# Fitting a helical minibinder to KCTD21

A phenylalanine on a loop of the target offers its aromatic ring to an incoming binder, beside a patch of strands with mixed polar and hydrophobic side chains. The target is potassium channel tetramerization domain containing 21 (KCTD21), possibly just one domain of it, and the binder is an 87-residue minibinder with three helices.

Target sequence: MLGAMFSGKMPTKRDSQGHCFIDRDGKVFRYILNFLRTSHLDLPEDFQEMGLLRREADFYQIQPLIEALLEKEVELSKAEKNAMLNITLDQRTQTVHFTVREAPQIYSLSSSNMEVFSAHIFSTSSLFLKLLGSKLYYCFNGNLASISTYLEDPYHVTLDWVASVEGLPEEEYTRQNLKRLWVLPTKKQINSFQVFMEEVLKIAMSDGFCVDATHPHTTDFMNNKIIRLIRYR

Starting binder: MSAEERRRIARKALALAEEAARFLREDGGLSPEDREELAFFIEDVRRRARILVSGREDPEEAKEKLVLSAMKLSAILDFLQREAARR

Structure prediction before any mutation:
């Protein structure tokens, strides 16, 4: 209580003995104190008193908290909306050529077939794309980077990656600018269309999406096959 | 890619944009946010169609960008039409 009064903008009353008191409901005050101490808005996932907390933040005129609450309310509103998710996937085989070191000064040329994938993921839920970014990562040049780095806008990502090729040295992936796709934290590499769809569908279903039961004649205007999911709240 | 083919692709995408514009004009139940978002995608398709027809950019890149824009508009239009039907 004393820490919040240092702002000097809180109205106070005095009793008959000159003691100050604040005539407010204290139900959510611990969250206000925690925010003032940590600068972080920590609320339980099932927090039911958002309206009261907003009113108390307005009463105390704590602008950083008012701004954090507005941001949280926008986030929660977006999570409650119905949403759509479209996935397209193209897969092709490509021959890769590389050198293999067989001894200190002996190299041979080799070739192998490589599966190459391109996917477009579009959703009306920007929060879903953030969720994907928490799970899907590119591996390139020894580094993992969230696919969120490659968003074209908040609602769409284009993913291009290759399956691992037996016998291809790890250095060749970097040299040939070849990205591989992983699911974290399980550390599962995505090496097929089947695995990609299984992992993406698991993520989507965890966010309330279901396969669209209305059968598409799923050729869009460019004859691309679309896998569509719908979330109703 | 020929000028005729560029115009054919652009006309297909512009037909979609016009369908979306009709829905935007005729539906009274869209939220302000949904109206603004739909209008944005309509204009993006129209802009990219003009770029493709103009020949000012590489035609294969311009086509790819237009196709992607049209896919987004088609998806959002279908979603909003379903939401309208649910109202």
């Amino acid at each position: 209580m004393l820490g919040a009064m240092f702002s000097g903008k809180m109205p106070t009353k005095r009793d008959s003995q000159g003691h100050c008191f604040i005539d407010r409901d204290g139900k959510v005050f611990r969250y206000i104190l925690n925010f003032l101490r940590t600068s972080h808005l920590d609320l339980p996932e099932d927090f039911q008193e958002m309206g009261l907390l907003r009113r108390e933040a307005d009463f105390y005129q704590i602008q950083p908290l008012i701004e954090a609450l507005l941001e949280k309310e926008v986030e929660l509103s977006k999570a409650e909306k119905n949403a759509m998710l479209n996935i397209t996937l193209d897969q092709r085989t490509q021959t890769v050529h590389f050198t293999v070191r067989e001894a200190p000064q002996i190299y041979s040329l080799s070739s192998s077939n490589m599966e190459v994938f391109s996917a477009h993921i579009f959703s009306t839920s920007s929060l879903f794309l953030k969720l994907l970014g928490s799970k899907l990562y590119y591996c390139f040049n020894g580094n993992l980077a969230s696919i969120s780095t490659y968003l074209e806008d908040p609602y769409h990502v284009t993913l291009d990656w290759v399956a691992s090729v037996e016998g291809l040295p790890e250095e060749e992936y970097t040299r040939q600018n070849l990205k591989r796709l992983w699911v974290l934290p399980t550390k599962k590499q995505i090496n097929s269309f089947q695995v990609f769809m299984e992992e993406v569908l698991k993520i989507a279903m965890s966010d309330g999406f279901c396969v669209d039961a209305t059968h598409p004649h799923t050729t869009d205007f460019m004859n691309n096959k679309i896998i569509r999911l719908i979330r109703y709240r | 890619m020929s000028a005729e083919e560029r115009r054919r692709i652009a006309r297909k995408a512009l037909a979609l944009a016009e369908e979306a514009a009709r829905f935007l004009r005729e539906d009274g139940g869209l939220s302000p946010e949904d109206r603004e978002e739909l209008a944005f995608f309509i204009e993006d398709v129209r802009r990219r169609a003009r770029i493709l027809v103009s020949g000012r950019e590489d035609p294969e890149e311009a086509k790819e960008k237009l196709v992607l824009s049209a896919m987004k508009l088609s998806a959002i239009l279908d979603f909003l039409q379903r939401e309208a039907a649910r109202r």

All structures and binding outcomes here are computed, not measured. Each mutant is made from, and compared with, the best design so far, called the reference. Mutations always belong to the binder, and they carry forward only if the mutant becomes the new reference.

## Mutant 1

Problem: Do M71Y, K72R, I76V and F79I together affect how the binder binds the target?

Solution: They seem to: predicted binding weakens. In the reference, these helix 3 positions all face the target. M71 grazes the loop around target F221, K72 forms a salt bridge with target D153, I76 touches target T124, and F79 covers target N82, A83 and M84. The mutant has no reliable pose, so no single mutation can be blamed.

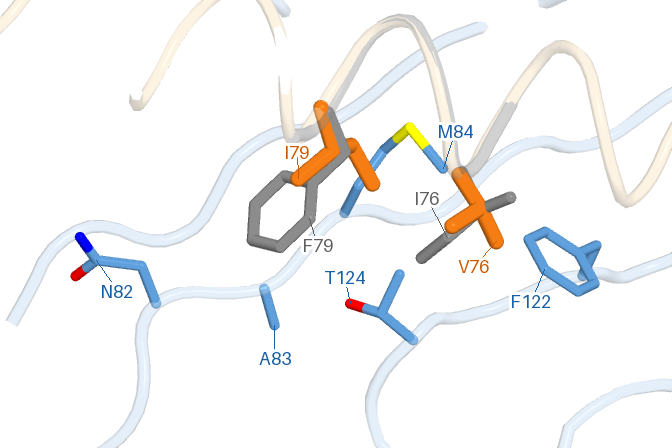
F79I and I76V, laid onto the reference pose near target N82, A83, M84, F122 and T124, with old side chains gray, new ones orange and target residues blue. Each close-up shows one of several predicted models, with close polar atoms joined by dashes; a bond that most other predictions lack is treated as absent in the text.

## Mutant 2

Problem: Were the binder to carry K63Y and F79Y, how would it fare?

Solution: Likely far worse than the reference. Binder K63 has no steady target contact, whereas F79 lies against the target strand at N82 to M84. Tyrosine adds a hydroxyl that may be hard to accommodate there, but the pose becomes uncertain and the two mutations cannot be separated.

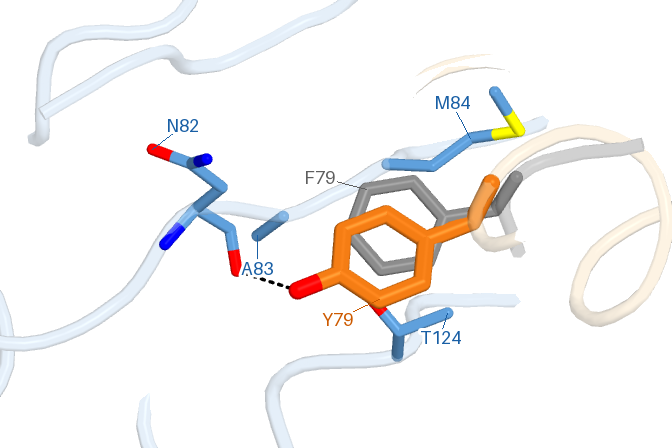
F79Y beside target N82, A83, M84 and T124.

## Mutant 3

Problem: Assume F79L is introduced. Is binding predicted to drop?

Solution: No, it is predicted to rise. Leucine keeps the contacts with target N82, A83 and M84 and adds T124, suggesting that a smaller, flexible hydrophobic side chain fits better than a ring. Elsewhere, binder E37 gains a hydrogen bond to target Y155, while binder A75 loses touch with target M84 and F122. This mutant becomes the reference.

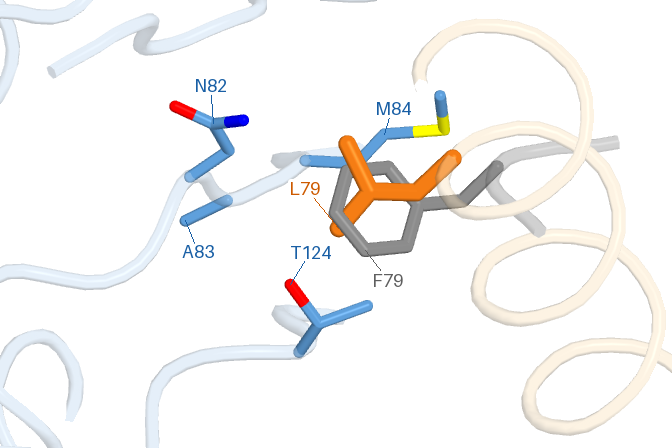
F79L beside target N82, A83, M84 and T124.

## Mutant 4

Problem: Suppose E37A, L68I, D78E and E83M are introduced. What happens to binding?

Solution: It probably weakens. Binder A37 cannot hydrogen-bond to target Y155, and M83 still touches target N82 but loses its hydrogen bond. Binder I68 trades target F122 for H120, while E78 keeps the salt bridge to target R228. The missing hydrogen bonds are a plausible, unproven cause.

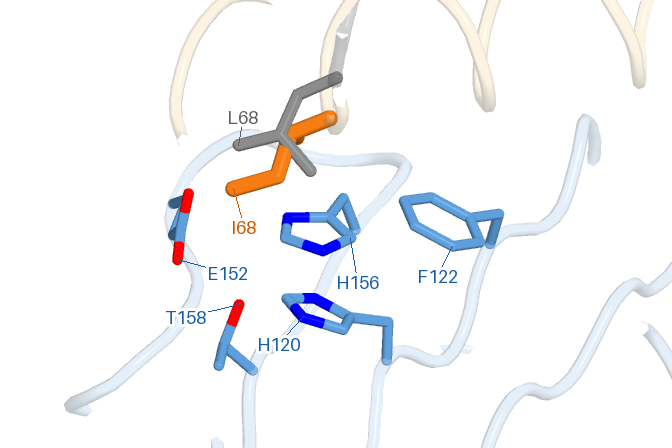
L68I among target H120, F122, E152, H156 and T158.

## Mutant 5

Problem: Do F41L, A70S, I76V and L79Y sacrifice binding strength?

Solution: Yes, predicted strength falls sharply, with no dependable pose. In the reference, binder F41 rests against target Y155, A70 against target F221, and both I76 and L79 against target T124. Shrinking two of these hydrophobic side chains and adding hydroxyls to the others may disrupt packing in several places.

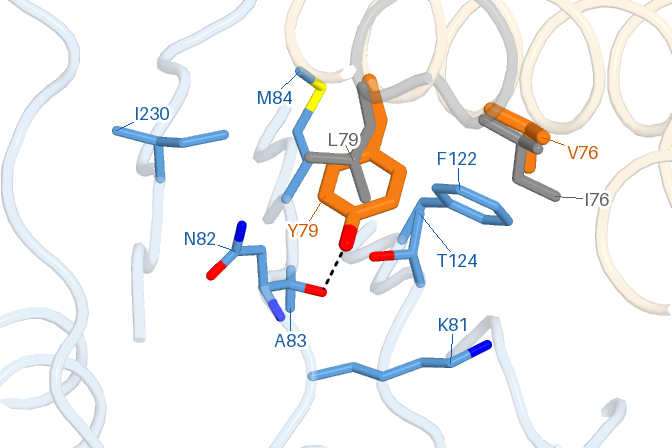
L79Y and I76V near target K81, N82, A83, M84, F122, T124 and I230.

## Mutant 6

Problem: Do F41H and L79H affect how the binder binds?

Solution: They seem to: predicted binding is much weaker, and the binder cannot be placed with confidence. Binder F41, on helix 2, loses its nonpolar ring next to target Y155, and L79 gives way to a polar ring next to target A83 and M84. Burying histidine's nitrogens may be costly at either site.

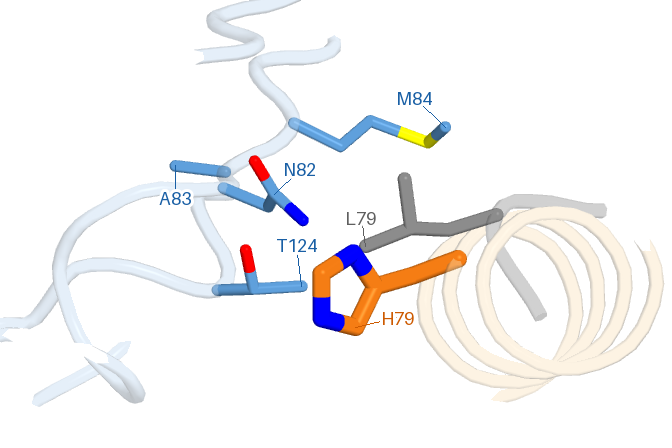
L79H beside target N82, A83, M84 and T124.

## Mutant 7

Problem: Were the binder to carry K12L, E33P, L79E and R86L, how would it fare?

Solution: Likely far worse than the reference, with no clear pose. Leucine cannot reproduce binder K12's hydrogen bond to the backbone of target F221, and R86L alters a contact with target Y232. E33P risks distorting helix 2, and L79E puts charge into a packing position. Any of these could contribute.

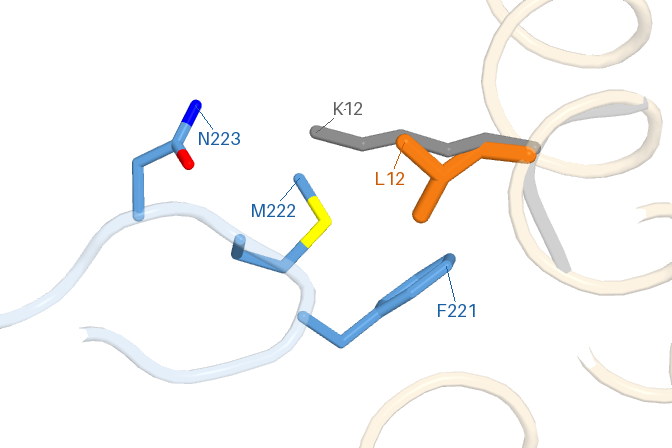
K12L, laid onto the reference pose near target F221, M222 and N223.

## Mutant 8

Problem: Assume E61P and M71E are introduced. Is binding predicted to drop?

Solution: No, it is predicted to rise. Like the methionine before it, binder E71 lies against target F122, and it adds a hydrogen bond to target H120 despite the nearby negative charge of target D220. Binder E37 loses its bond to target Y155. Position 61 makes no steady contact before or after, but proline could influence helix 3, so the credit remains joint. This mutant becomes the reference.

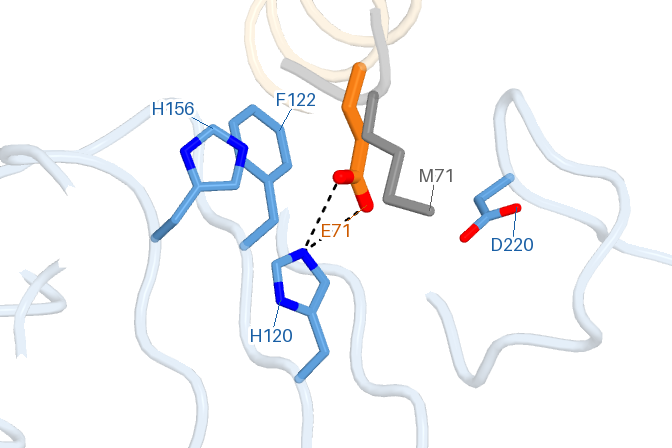
M71E among target H120, F122, H156 and D220.

## Mutant 9

Problem: Suppose E37D is introduced. What happens to binding?

Solution: It probably weakens. Binder E37 only brushes target K81 in this reference, whereas the shorter aspartate forms a salt bridge with it. The contacts do not explain the decline, and they show that a new salt bridge need not improve a design.

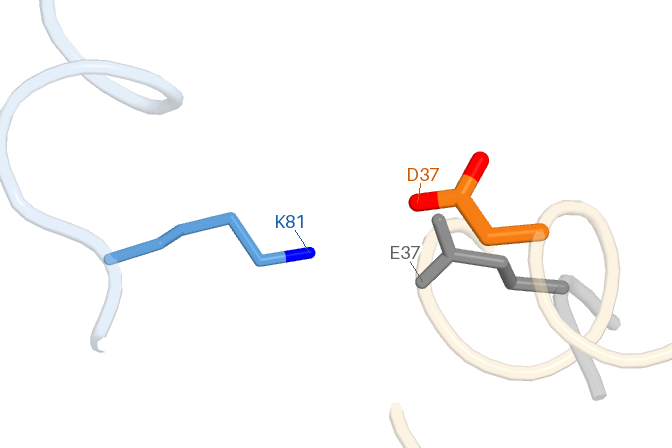
E37D beside target K81.

## Mutant 10

Problem: Does L79Y alone sacrifice binding strength?

Solution: Yes, a large loss is predicted. Binder L79 sits against target N82 and A83, but with tyrosine no convincing pose emerges. This isolates a residue that also appears in mutants 2 and 5. Since phenylalanine is tolerated here, the hydroxyl's extra length or polarity is the likely problem.

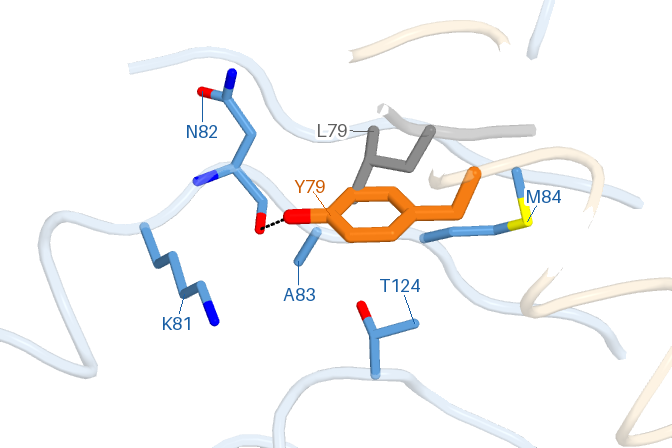
L79Y beside target K81, N82, A83, M84 and T124.

## Mutant 11

Problem: Do E71R and E83H affect how the binder binds?

Solution: They seem to: predicted binding weakens greatly. In the reference, binder E71 hydrogen-bonds to target H120 and binder E83 to target N82. Arginine might look attractive next to target D220, yet the mutant has no reliable pose. Either replacement could be responsible.

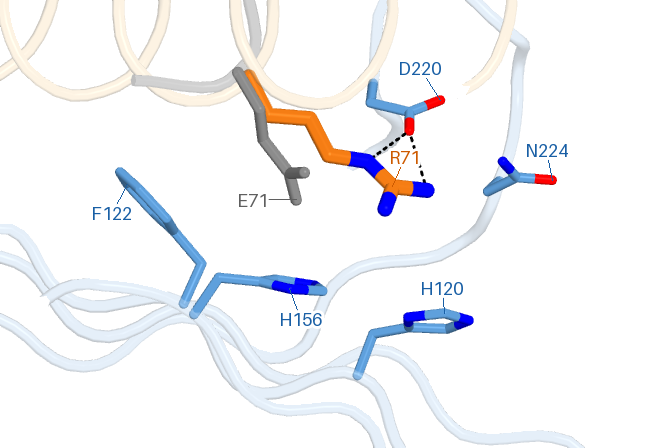
E71R among target H120, F122, H156, D220 and N224.

## Mutant 12

Problem: Were the binder to carry A13P and E71K, how would it fare?

Solution: Likely far worse than the reference. Binder K71 touches target F122 and F221 but lacks the hydrogen bond to target H120. Binder P13 still meets target F221, yet its neighbor K12 loses the bond to that residue's backbone. Proline may distort helix 1, so the charge reversal cannot be judged alone.

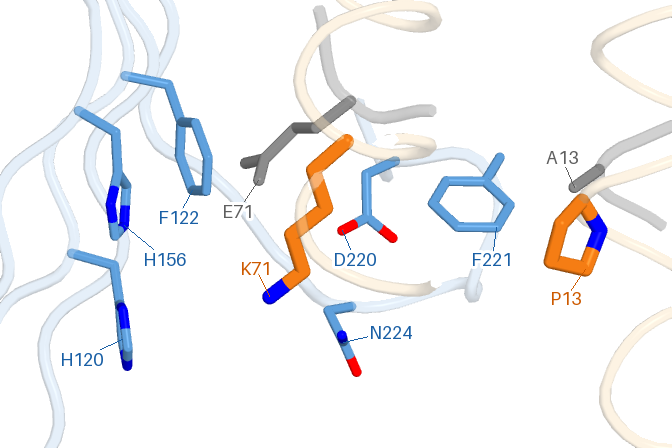
E71K and A13P with target H120, F122, H156, D220, F221 and N224.

## Mutant 13

Problem: Assume R8E, S74D, A75V and D78S are introduced. Is binding predicted to drop?

Solution: No, it is predicted to rise substantially. Where binder A75 reaches only target F122, V75 nestles among target M84, L85, N86, F122 and T124, apparently filling spare room. Binder S78 replaces the salt bridge to target R228 with a hydrogen bond, D74 barely reaches the target, and position 8 stays out of steady contact.

Binder E37 regains target Y155, while binder K12 and E71 lose their hydrogen bonds. Valine's packing is a tempting explanation, but it is not isolated. All four mutations enter the new reference.

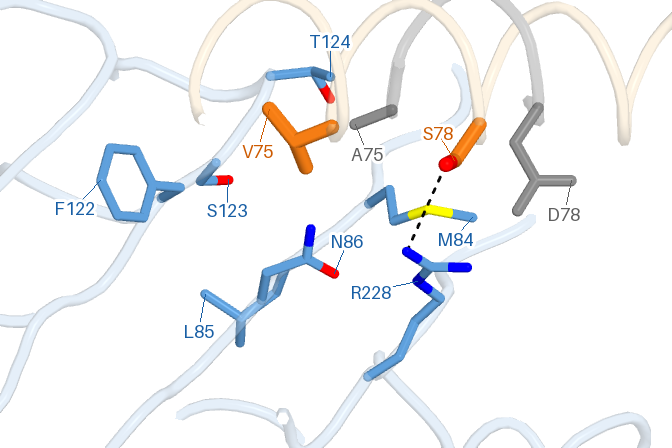
A75V and D78S among target M84, L85, N86, F122, S123, T124 and R228.

## Mutant 14

Problem: Suppose E37I is introduced. What happens to binding?

Solution: It probably weakens a great deal. Binder E37 both lies against target Y155 and hydrogen-bonds to it, while isoleucine makes no steady contact. Binder F41 also loses Y155, and binder E71 loses target D220 and F221. Glutamate's reach and polar tip may help seat helix 2.

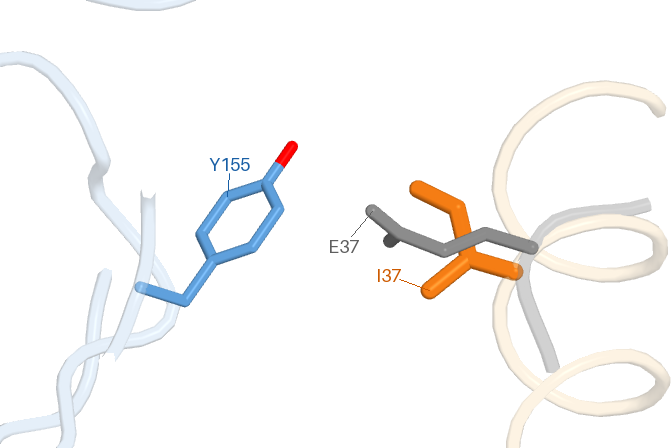
E37I beside target Y155.

## Mutant 15

Problem: Do E37I and V67F together sacrifice binding strength?

Solution: Yes, predicted strength drops steeply. Binder I37 again misses target Y155. Binder V67 touches target F221, but the bulkier F67 meets target M222 instead, and binder I9 loses its contact with M222. E37I is already very damaging alone, so we learn only that V67F does not rescue it.

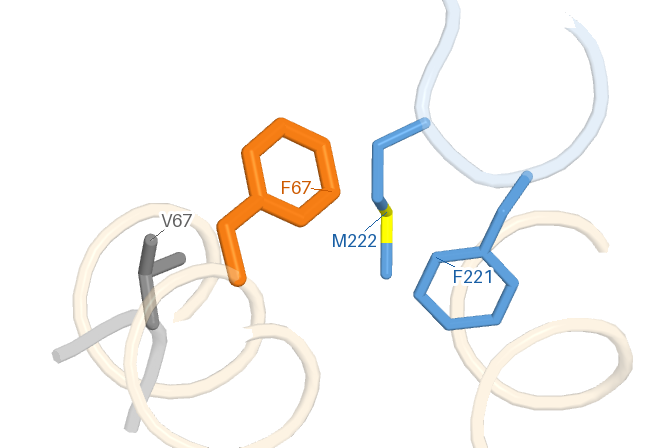
V67F beside target F221 and M222.

## Mutant 16

Problem: Do E37R, L68I, V75F and I76Y affect how the binder binds?

Solution: They seem to: predicted binding is far weaker and the pose is uncertain. Binder E37 and I76 both contact target Y155 in the reference, and binder L68 contacts target F122 and H156. Reversing the charge at 37 could hurt, as could crowding rings into 75 and 76 or moving the branch point at 68.

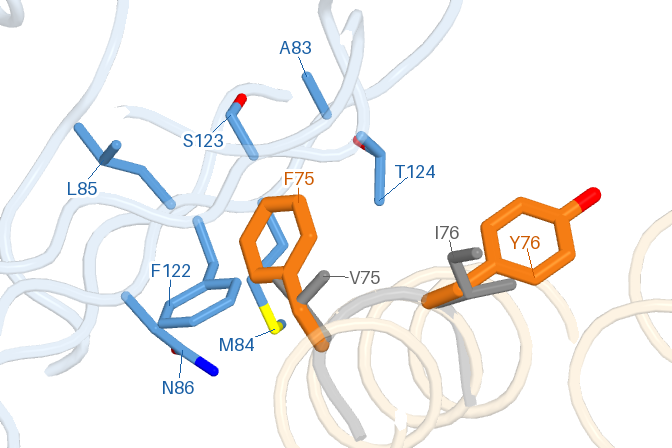
V75F and I76Y, laid onto the reference pose near target A83, M84, L85, N86, F122, S123 and T124.

## Mutant 17

Problem: Were the binder to carry V75D, how would it fare?

Solution: Likely far worse than the reference, with no trustworthy pose. Aspartate is close to valine in size, but it brings a charge into the space by target M84, L85 and F122. Stripping water from a carboxylate without supplying a countercharge probably accounts for the loss.

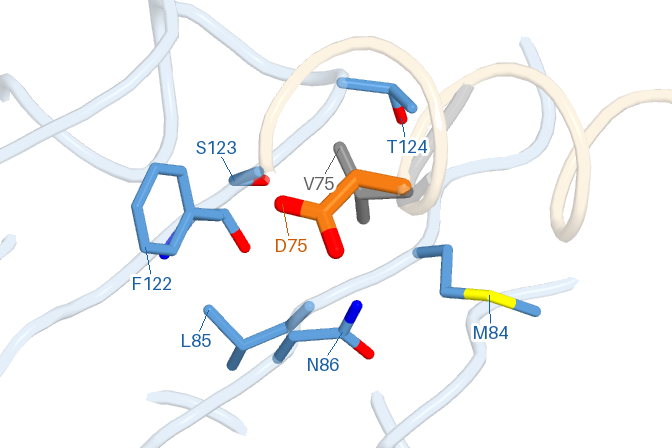
V75D, laid onto the reference pose among target M84, L85, N86, F122, S123 and T124.

## Mutant 18

Problem: Assume K12F, V67I, V75A and R86E are introduced. Is binding predicted to drop?

Solution: Yes, it is predicted to drop sharply, leaving no clear pose. Binder K12 and V67 both contact target F221 in the reference, and binder R86 lies against target Y232. Returning to alanine at 75 presumably gives up valine's packing, but earlier references bind with alanine in the predictions, so the other mutations may matter too.

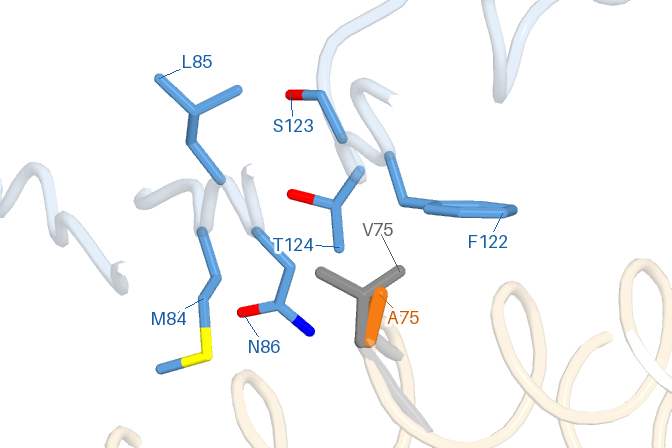
V75A, laid onto the reference pose among target M84, L85, N86, F122, S123 and T124.

## What this target wants from a binder

The best design is mutant 13, predicted to bind far better than the start and with a confidently modelled interface. It carries R8E, E61P, M71E, S74D, A75V, D78S and F79L.

Final binder: MSAEERREIARKALALAEEAARFLREDGGLSPEDREELAFFIEDVRRRARILVSGREDPEPAKEKLVLSAEKLDVILSLLQREAARR

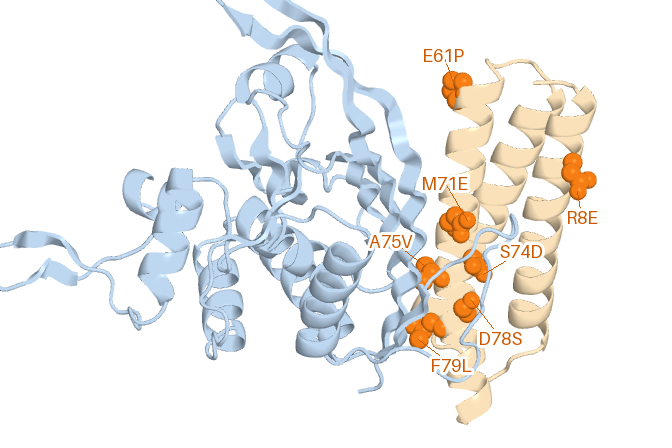
The final complex, with the target pale blue, the binder pale orange and side chains that differ from the start as orange spheres.

The predictions favor compact hydrophobic side chains where helix 3 crosses the target's strands: valine at binder position 75, by target M84 and F122, and leucine at 79, by target N82 to M84. On helix 2 they favor glutamate at 37, which in the final model joins binder F41 against target Y155.

The final model also surrounds target F221 with binder K12, A13, L16, V67, A70 and E71. Polar links run from binder K72 to target D153, S78 to target R228, R82 to target D212, and E83 to target N82. None of these positions is tested alone, so their individual importance is less certain.

The predictions argue most clearly against aspartate at binder position 75, tyrosine at 79, and isoleucine or aspartate at 37. Positive charge at 71, histidine or glutamate at 79, and proline at 13 appear only alongside other mutations, but those mutants are all predicted to bind far worse.